Q: An arginine on one of the target's strands stands out beside a largely nonpolar patch. The target is a Ubiquitin Mut7-C domain-containing protein from a Deltaproteobacteria bacterium. How does this 94-residue minibinder meet it?

Target: MGENKAPLRLILGGKLTTYHPDAKRGAVEVDLETPTRVDSLLKGLGIPVKEARVLMLNHKKAFLNSIVRPGDRLGIFPPELAFNLYVALELAHNDEECAGES

Starting binder: SKMRRVLKKILRLLLKLFFLAFESGGDEKEIMKAIKEAADLIKNDRDSPDFPKKLVDIADRAARLIKGADSSEYRRVKRRLLRAIRRYEKLQAQ

Here is the predicted structure of the unmutated complex.
Amino acid sequence: MGENKAPLRLILGGKLTTYHPDAKRGAVEVDLETPTRVDSLLKGLGIPVKEARVLMLNHKKAFLNSIVRPGDRLGIFPPELAFNLYVALELAHNDEECAGES
Amino acid sequence: SKMRRVLKKILRLLLKLFFLAFESGGDEKEIMKAIKEAADLIKNDRDSPDFPKKLVDIADRAARLIKGADSSEYRRVKRRLLRAIRRYEKLQAQ
């Protein structure tokens, strides 16, 4: 039996908005049936991995092997938007608290 | 330390606010400008007496970039952010 879960809320920055027709208006909703790796999601969307420089999952830094679930919020930002966003994420995540992170 | 923990909370809340602005379809160039200003402030100026006031300024600008700002989530995030900034300011004065 199919399950109507909350959709993934996908935010695409910069030129990545060309990969979804409604992305310039903000977050777009993507149906997910099962937990999915970010790299698999990128492939399904046709987004080259090299253009996905900064990944944010539920307001935190994420990686290509991070798992996206129904109801999550995923932001994908290209190299031209990456530097200051990446710096802000690193300051929030790594400088103050690094115990147990893998 | 208490100040570092509060600063980390401020950073997480500010990033949530920026992300809500992106999610709402806010002006991307202005959001990135605000992110750059926040990063520069935190790297270069976090011991300055003006740091809390400058953070409030950035938070207000980020909030104004959220289109359709009726979301209770954005109001809650901003309220918690302002409270955390105030706590940082009190700790800084000790």

A: The structures and outcomes here are all computed, with no laboratory measurement behind them. That arginine, target R73, forms salt bridges with binder E23 and E73. On binder helix 1, F19 and F22 cover the patch around target I11, while L11 and L15 meet the target helix carrying A88 to A92. Binder helix 2 lies against target L81, N84 and L85.

Each candidate is built from and compared with the reference, the best design so far. Edits carry forward only when a candidate improves on it.

Q: What does L15E/A39V do?

A: Predicted binding is sharply reduced. Binder L15 originally rests on target A88 and L89, and binder A39, on helix 2, grazes target V87. The candidate has no reliable placement. Burying a charge at position 15 is a plausible cause, though the edits are not separated here.

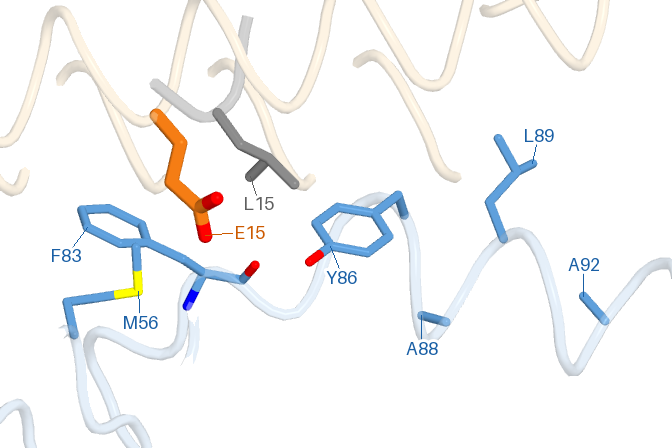
L15E near target A88 and L89, with the old side chain gray, the new one orange and target residues blue. Only one of the repeated predictions is pictured each time, with dashes for its possible hydrogen bonds; the text counts only contacts that most of the models share.

Q: What about E23D?

A: It greatly reduces predicted binding. Binder E23 pairs with target R9 and R73, touches I11 and makes a backbone hydrogen bond with A27. Aspartate keeps the charge but yields no dependable pose, suggesting that reach matters.

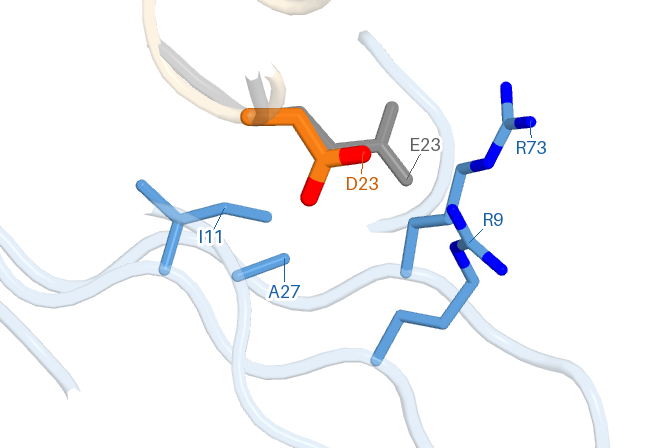
E23D laid onto the reference pose, beside target R9, I11, A27 and R73.

Q: And K8R/L15M?

A: Predicted binding is essentially unchanged, so neither edit stays. On helix 1, position 8 trades a glancing contact with target A92 for a salt bridge to D95. Binder M15 keeps target A88 but exchanges L89 for L85. A new salt bridge need not bring a net gain.

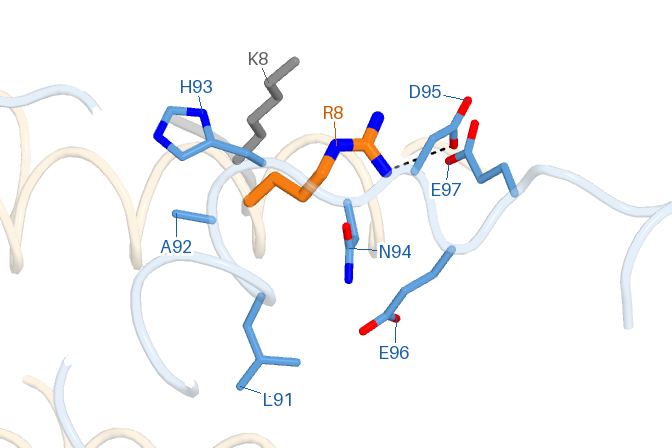
K8R near target A92, D95 and E96.

Q: How does F19Y fare?

A: Predicted binding is heavily reduced. Binder F19 nestles among target I11, M56, H59, R73, L74 and G75, whereas the tyrosine candidate cannot be placed with confidence. The added hydroxyl may lack room or a hydrogen-bond partner.

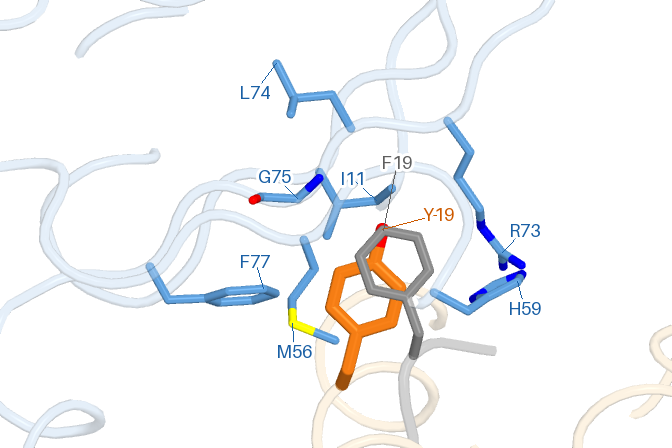
F19Y among target I11, M56, H59 and R73.

Q: What happens with F19A/S24W?

A: There is a large reduction in predicted binding, and no trustworthy pose. Alanine removes the ring from that same pocket, while tryptophan adds bulk where binder S24 skims target loop residues R25 and G26. Either could be responsible.

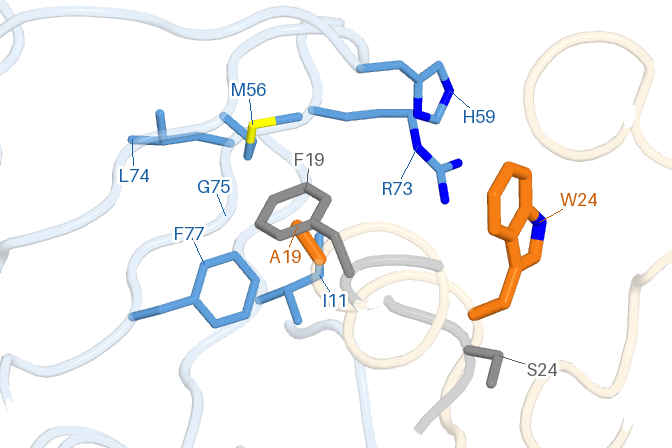
F19A/S24W, with target I11, M56, H59 and F77.

Q: And L11M/L15I?

A: Predicted binding is greatly improved, and this candidate becomes the reference. Binder M11 keeps leucine's contacts with target L91 and A92 and also reaches A88. Binder I15 still meets target A88 and L89. Elsewhere, binder K8 gains a salt bridge to target D95, and binder R12 and K43 settle against target A92 and L91, respectively. The pair seems to fit the target helix more closely, though neither edit can take sole credit.

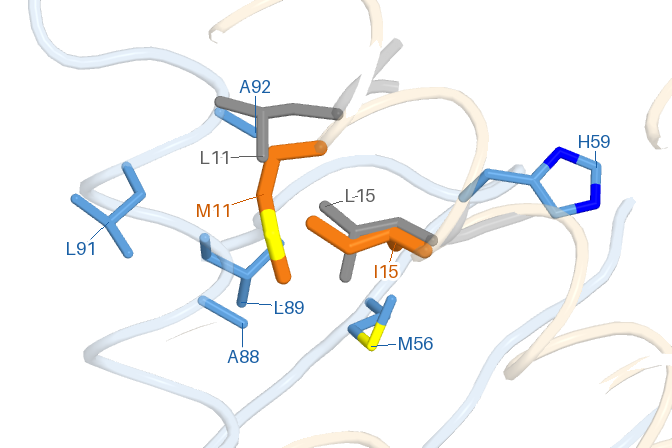
L11M/L15I against target A88, L89, L91 and A92.

Q: What does F22L/E23D do to that reference?

A: It sharply reduces predicted binding. Binder F22 contacts target I11 and F77, and binder E23 bridges target R9 and R73; with both edited, the placement becomes uncertain. E23D is damaging alone, so this says little about leucine.

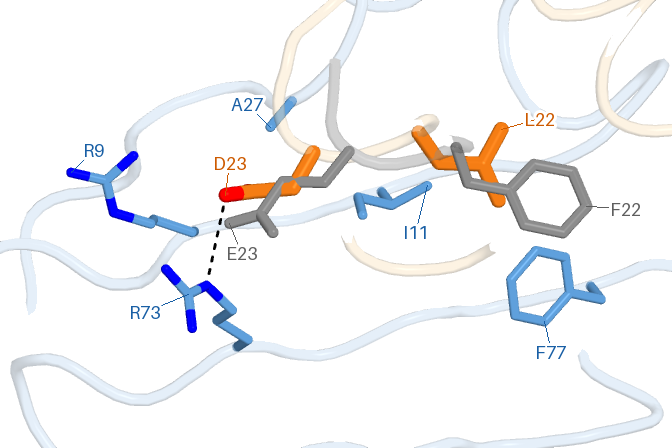
F22L/E23D near target R9, I11, R73 and F77.

Q: How about K8L/E23R?

A: Predicted binding is greatly reduced, with no credible pose. Leucine cannot keep binder K8's salt bridge to target D95, and arginine puts a positive charge where E23 faces target R9 and R73. Repulsion there probably contributes.

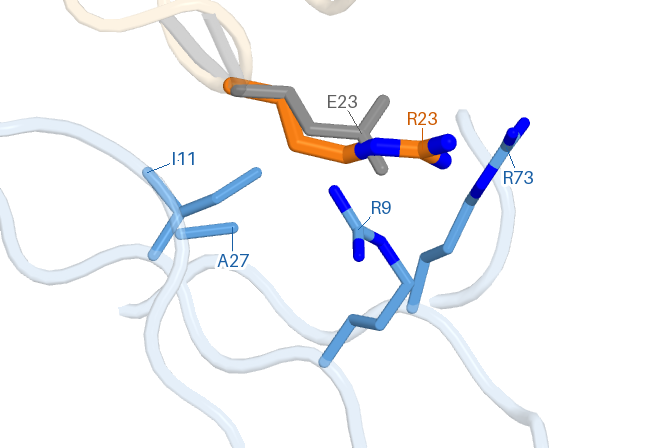
E23R laid onto the reference pose, beside target R9 and R73.

Q: What does F19Y do with M11 and I15 present?

A: Again, predicted binding is heavily reduced. Binder F19 still sits among target I11, M56 and H59, and tyrosine again leaves the pose unresolved. The repeat suggests a local problem with the hydroxyl.

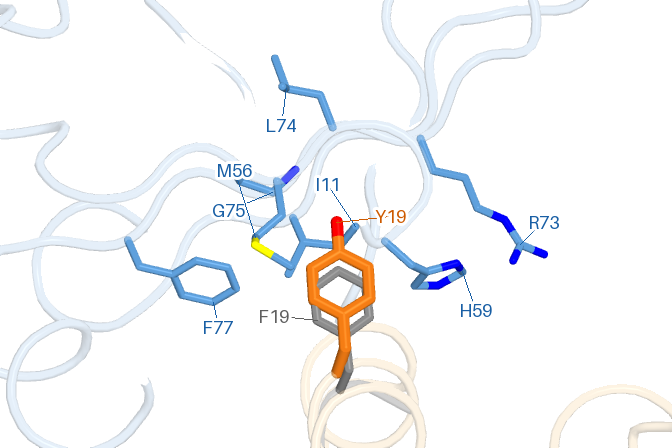
F19Y beside target M56, H59, G75 and F77.

Q: And M11V/G25E?

A: This pair strongly reduces predicted binding, and the binder shifts. Position 11 leaves target A88, L91 and A92 for L89. In the binder loop, G25 only brushes target R25 and G26, whereas E25 forms salt bridges with target R9 and R73 and a hydrogen bond to A27. Binder K8 loses its bridge to target D95. Valine may be too short, or the new glutamate may pull the binder out of register.

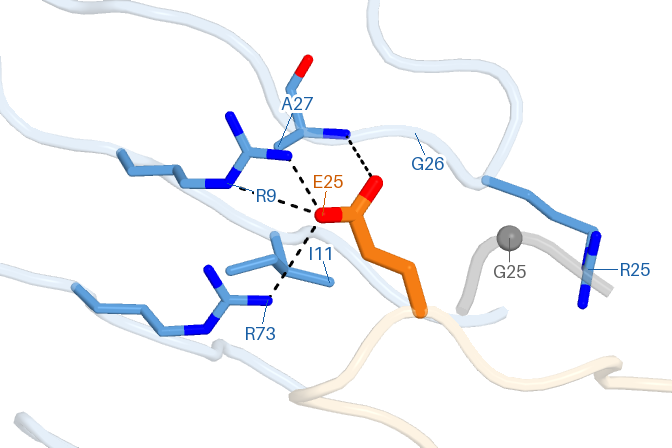
G25E near target R9, R25, G26, A27 and R73.

Q: What comes of F19M/A69E?

A: Predicted binding is improved, and both edits enter the reference. Binder M19 keeps target M56 and H59, gives up I11, R73 and G75, and picks up F77. Binder E23 gains a hydrogen bond to target H59, although binder K8 loses its salt bridge. Position 69, in a binder loop, has no lasting target contact before or after. That points toward flexible, nonpolar methionine suiting the pocket, but no candidate isolates it.

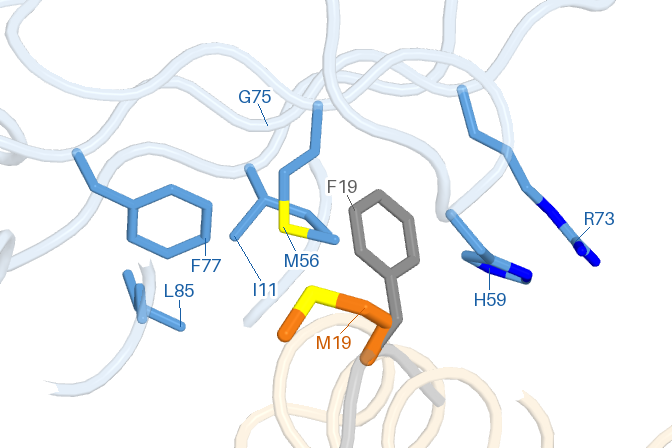
F19M among target I11, M56, H59 and F77.

Q: What about R5S/F22R?

A: Predicted binding is severely reduced, and no reliable complex emerges. Binder R5, on helix 1, has no persistent target contact to lose. The likelier trouble is a charged arginine where binder F22 lies against nonpolar target I11 and F77.

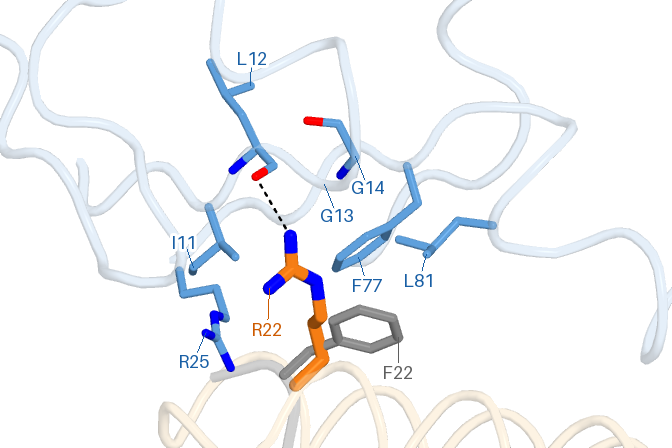
F22R near target I11, F77 and L81.

Q: And I15M/E28P?

A: The candidate shows greatly reduced predicted binding and an uncertain pose. In the reference, binder I15 meets target A88 and L89, while binder E28 touches target L81 and hydrogen-bonds to the backbone of G14. Proline cannot supply that side-chain bond and may distort helix 2, but losing isoleucine could also matter.

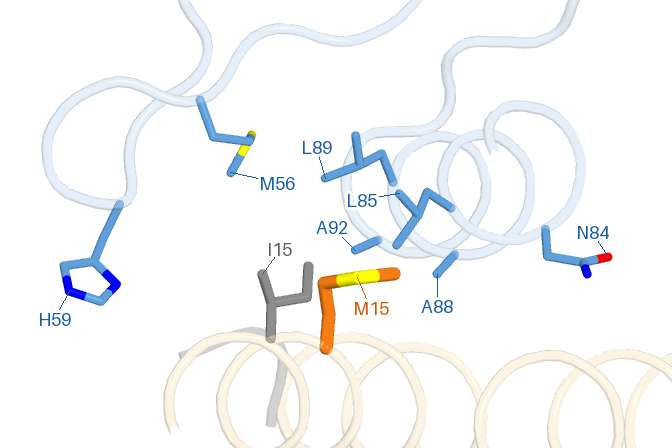
I15M near target L85, A88 and L89.

Q: What does A39V do alone?

A: It improves predicted binding and joins the reference. Where binder A39 scarcely reaches target V87 and L91, valine packs against both and against A88, apparently filling spare room between the helices. This also implicates the glutamate in L15E/A39V, although the background differs.

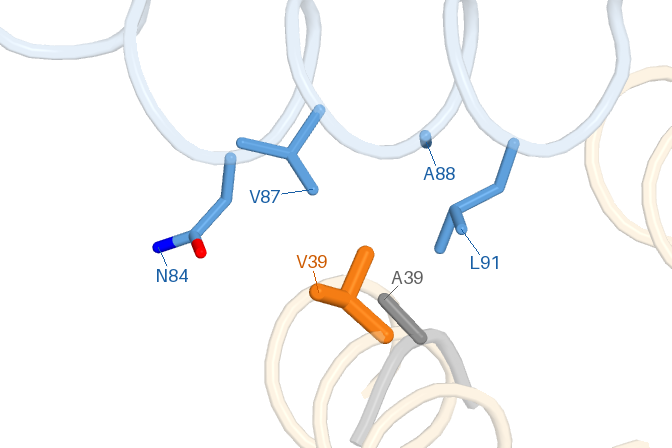
A39V facing target N84, V87, A88 and L91.

Q: How does F22L/D60N compare?

A: It leaves predicted binding about unchanged, and the reference stands. Binder L22 keeps target F77 but loses I11, while binder M32 gains target F77. Position 60, on binder helix 3, makes no stable target contact either way. A smaller nonpolar residue thus seems tolerable at 22.

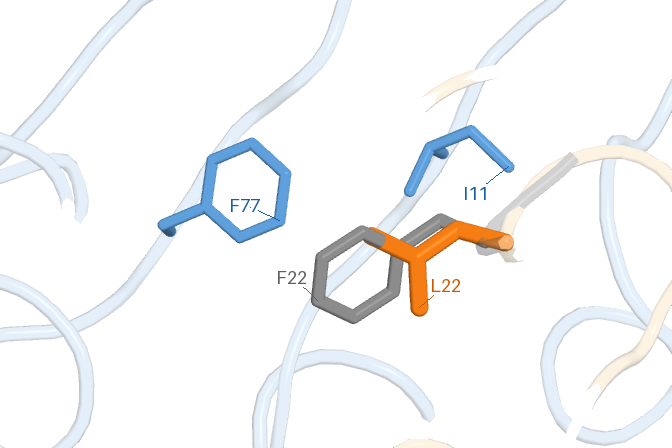
F22L beside target I11 and F77.

Q: And I35A/V39I?

A: Predicted binding is sharply reduced. Binder I35 rests on target N84, but alanine has no consistent contact. Binder I39 retains valine's partners and adds target N84, while binder M32 loses target L81. Extra bulk at 39 apparently fails to make up for the loss at 35, and might itself crowd the interface.

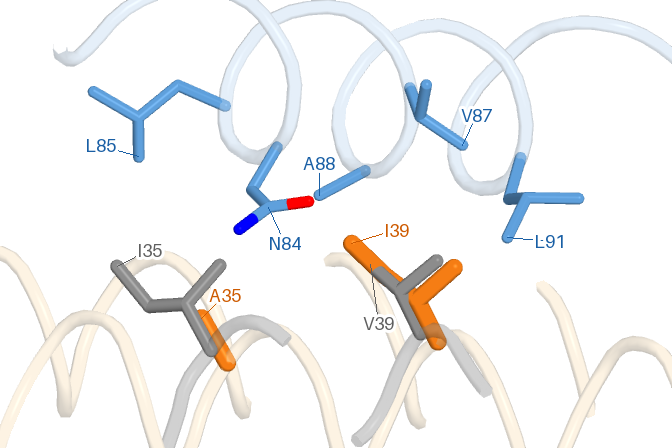
I35A/V39I against target N84, V87, A88 and L91.

Q: What does E23D do in the current reference?

A: Predicted binding is again greatly reduced, though now there is a pose to read. Binder D23 keeps the salt bridge to target R73 and the backbone bond to A27, and even adds a bridge to R9. It loses the packing against target I11 and the hydrogen bond to H59. Glutamate's extra length appears to provide what charge alone cannot.

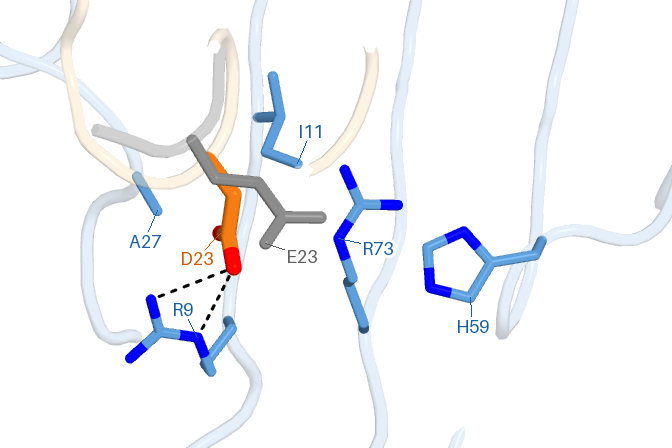
E23D among target R9, I11, A27, H59 and R73.

Q: What about M19Q/I35V?

A: Together they greatly reduce predicted binding, leaving no convincing placement. Glutamine puts a polar amide where binder M19 touches target M56, H59 and F77, and valine shortens the side chain facing target N84. Both could weaken the modelled packing.

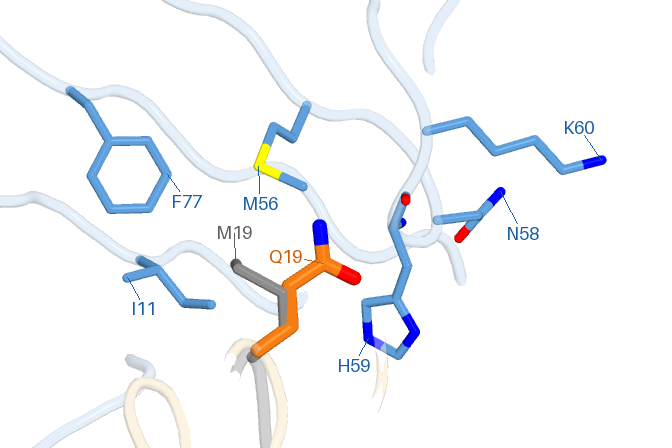
M19Q laid onto the reference pose, near target M56, H59 and F77.

Q: Which design is best overall?

A: The one carrying L11M/L15I/F19M/A39V/A69E, which has a confidently modelled interface and greatly improved predicted binding over the start.

Its sequence: SKMRRVLKKIMRLLIKLFMLAFESGGDEKEIMKAIKEAVDLIKNDRDSPDFPKKLVDIADRAARLIKGEDSSEYRRVKRRLLRAIRRYEKLQAQ

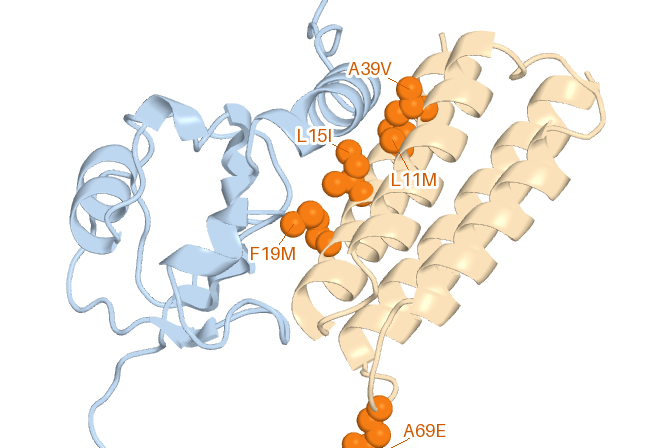
The whole final complex, with the target pale blue, the binder pale orange and the side chains of L11M/L15I/F19M/A39V/A69E as orange spheres.

Q: So what does this target want from a binder?

A: The predictions favor two closely fitted nonpolar surfaces and a well-placed acid. Against the target helix from N84 to A92, they favor binder methionine at 11 together with isoleucine at 15, valine at 39, and probably a retained isoleucine at 35. Over the target strands, they favor nonpolar side chains at binder 19, where the best design has methionine, and at 22, where phenylalanine or leucine serves. The clearest preference is glutamate at binder 23, long enough to reach target I11 and H59 while pairing with R73.

They argue most directly against aspartate at 23 and tyrosine at 19. Less certainly, because the evidence comes from paired edits, they disfavor charge at 15 or 22, arginine at 23, small or polar residues at 19, shorter side chains at 11 or 35, and proline at 28.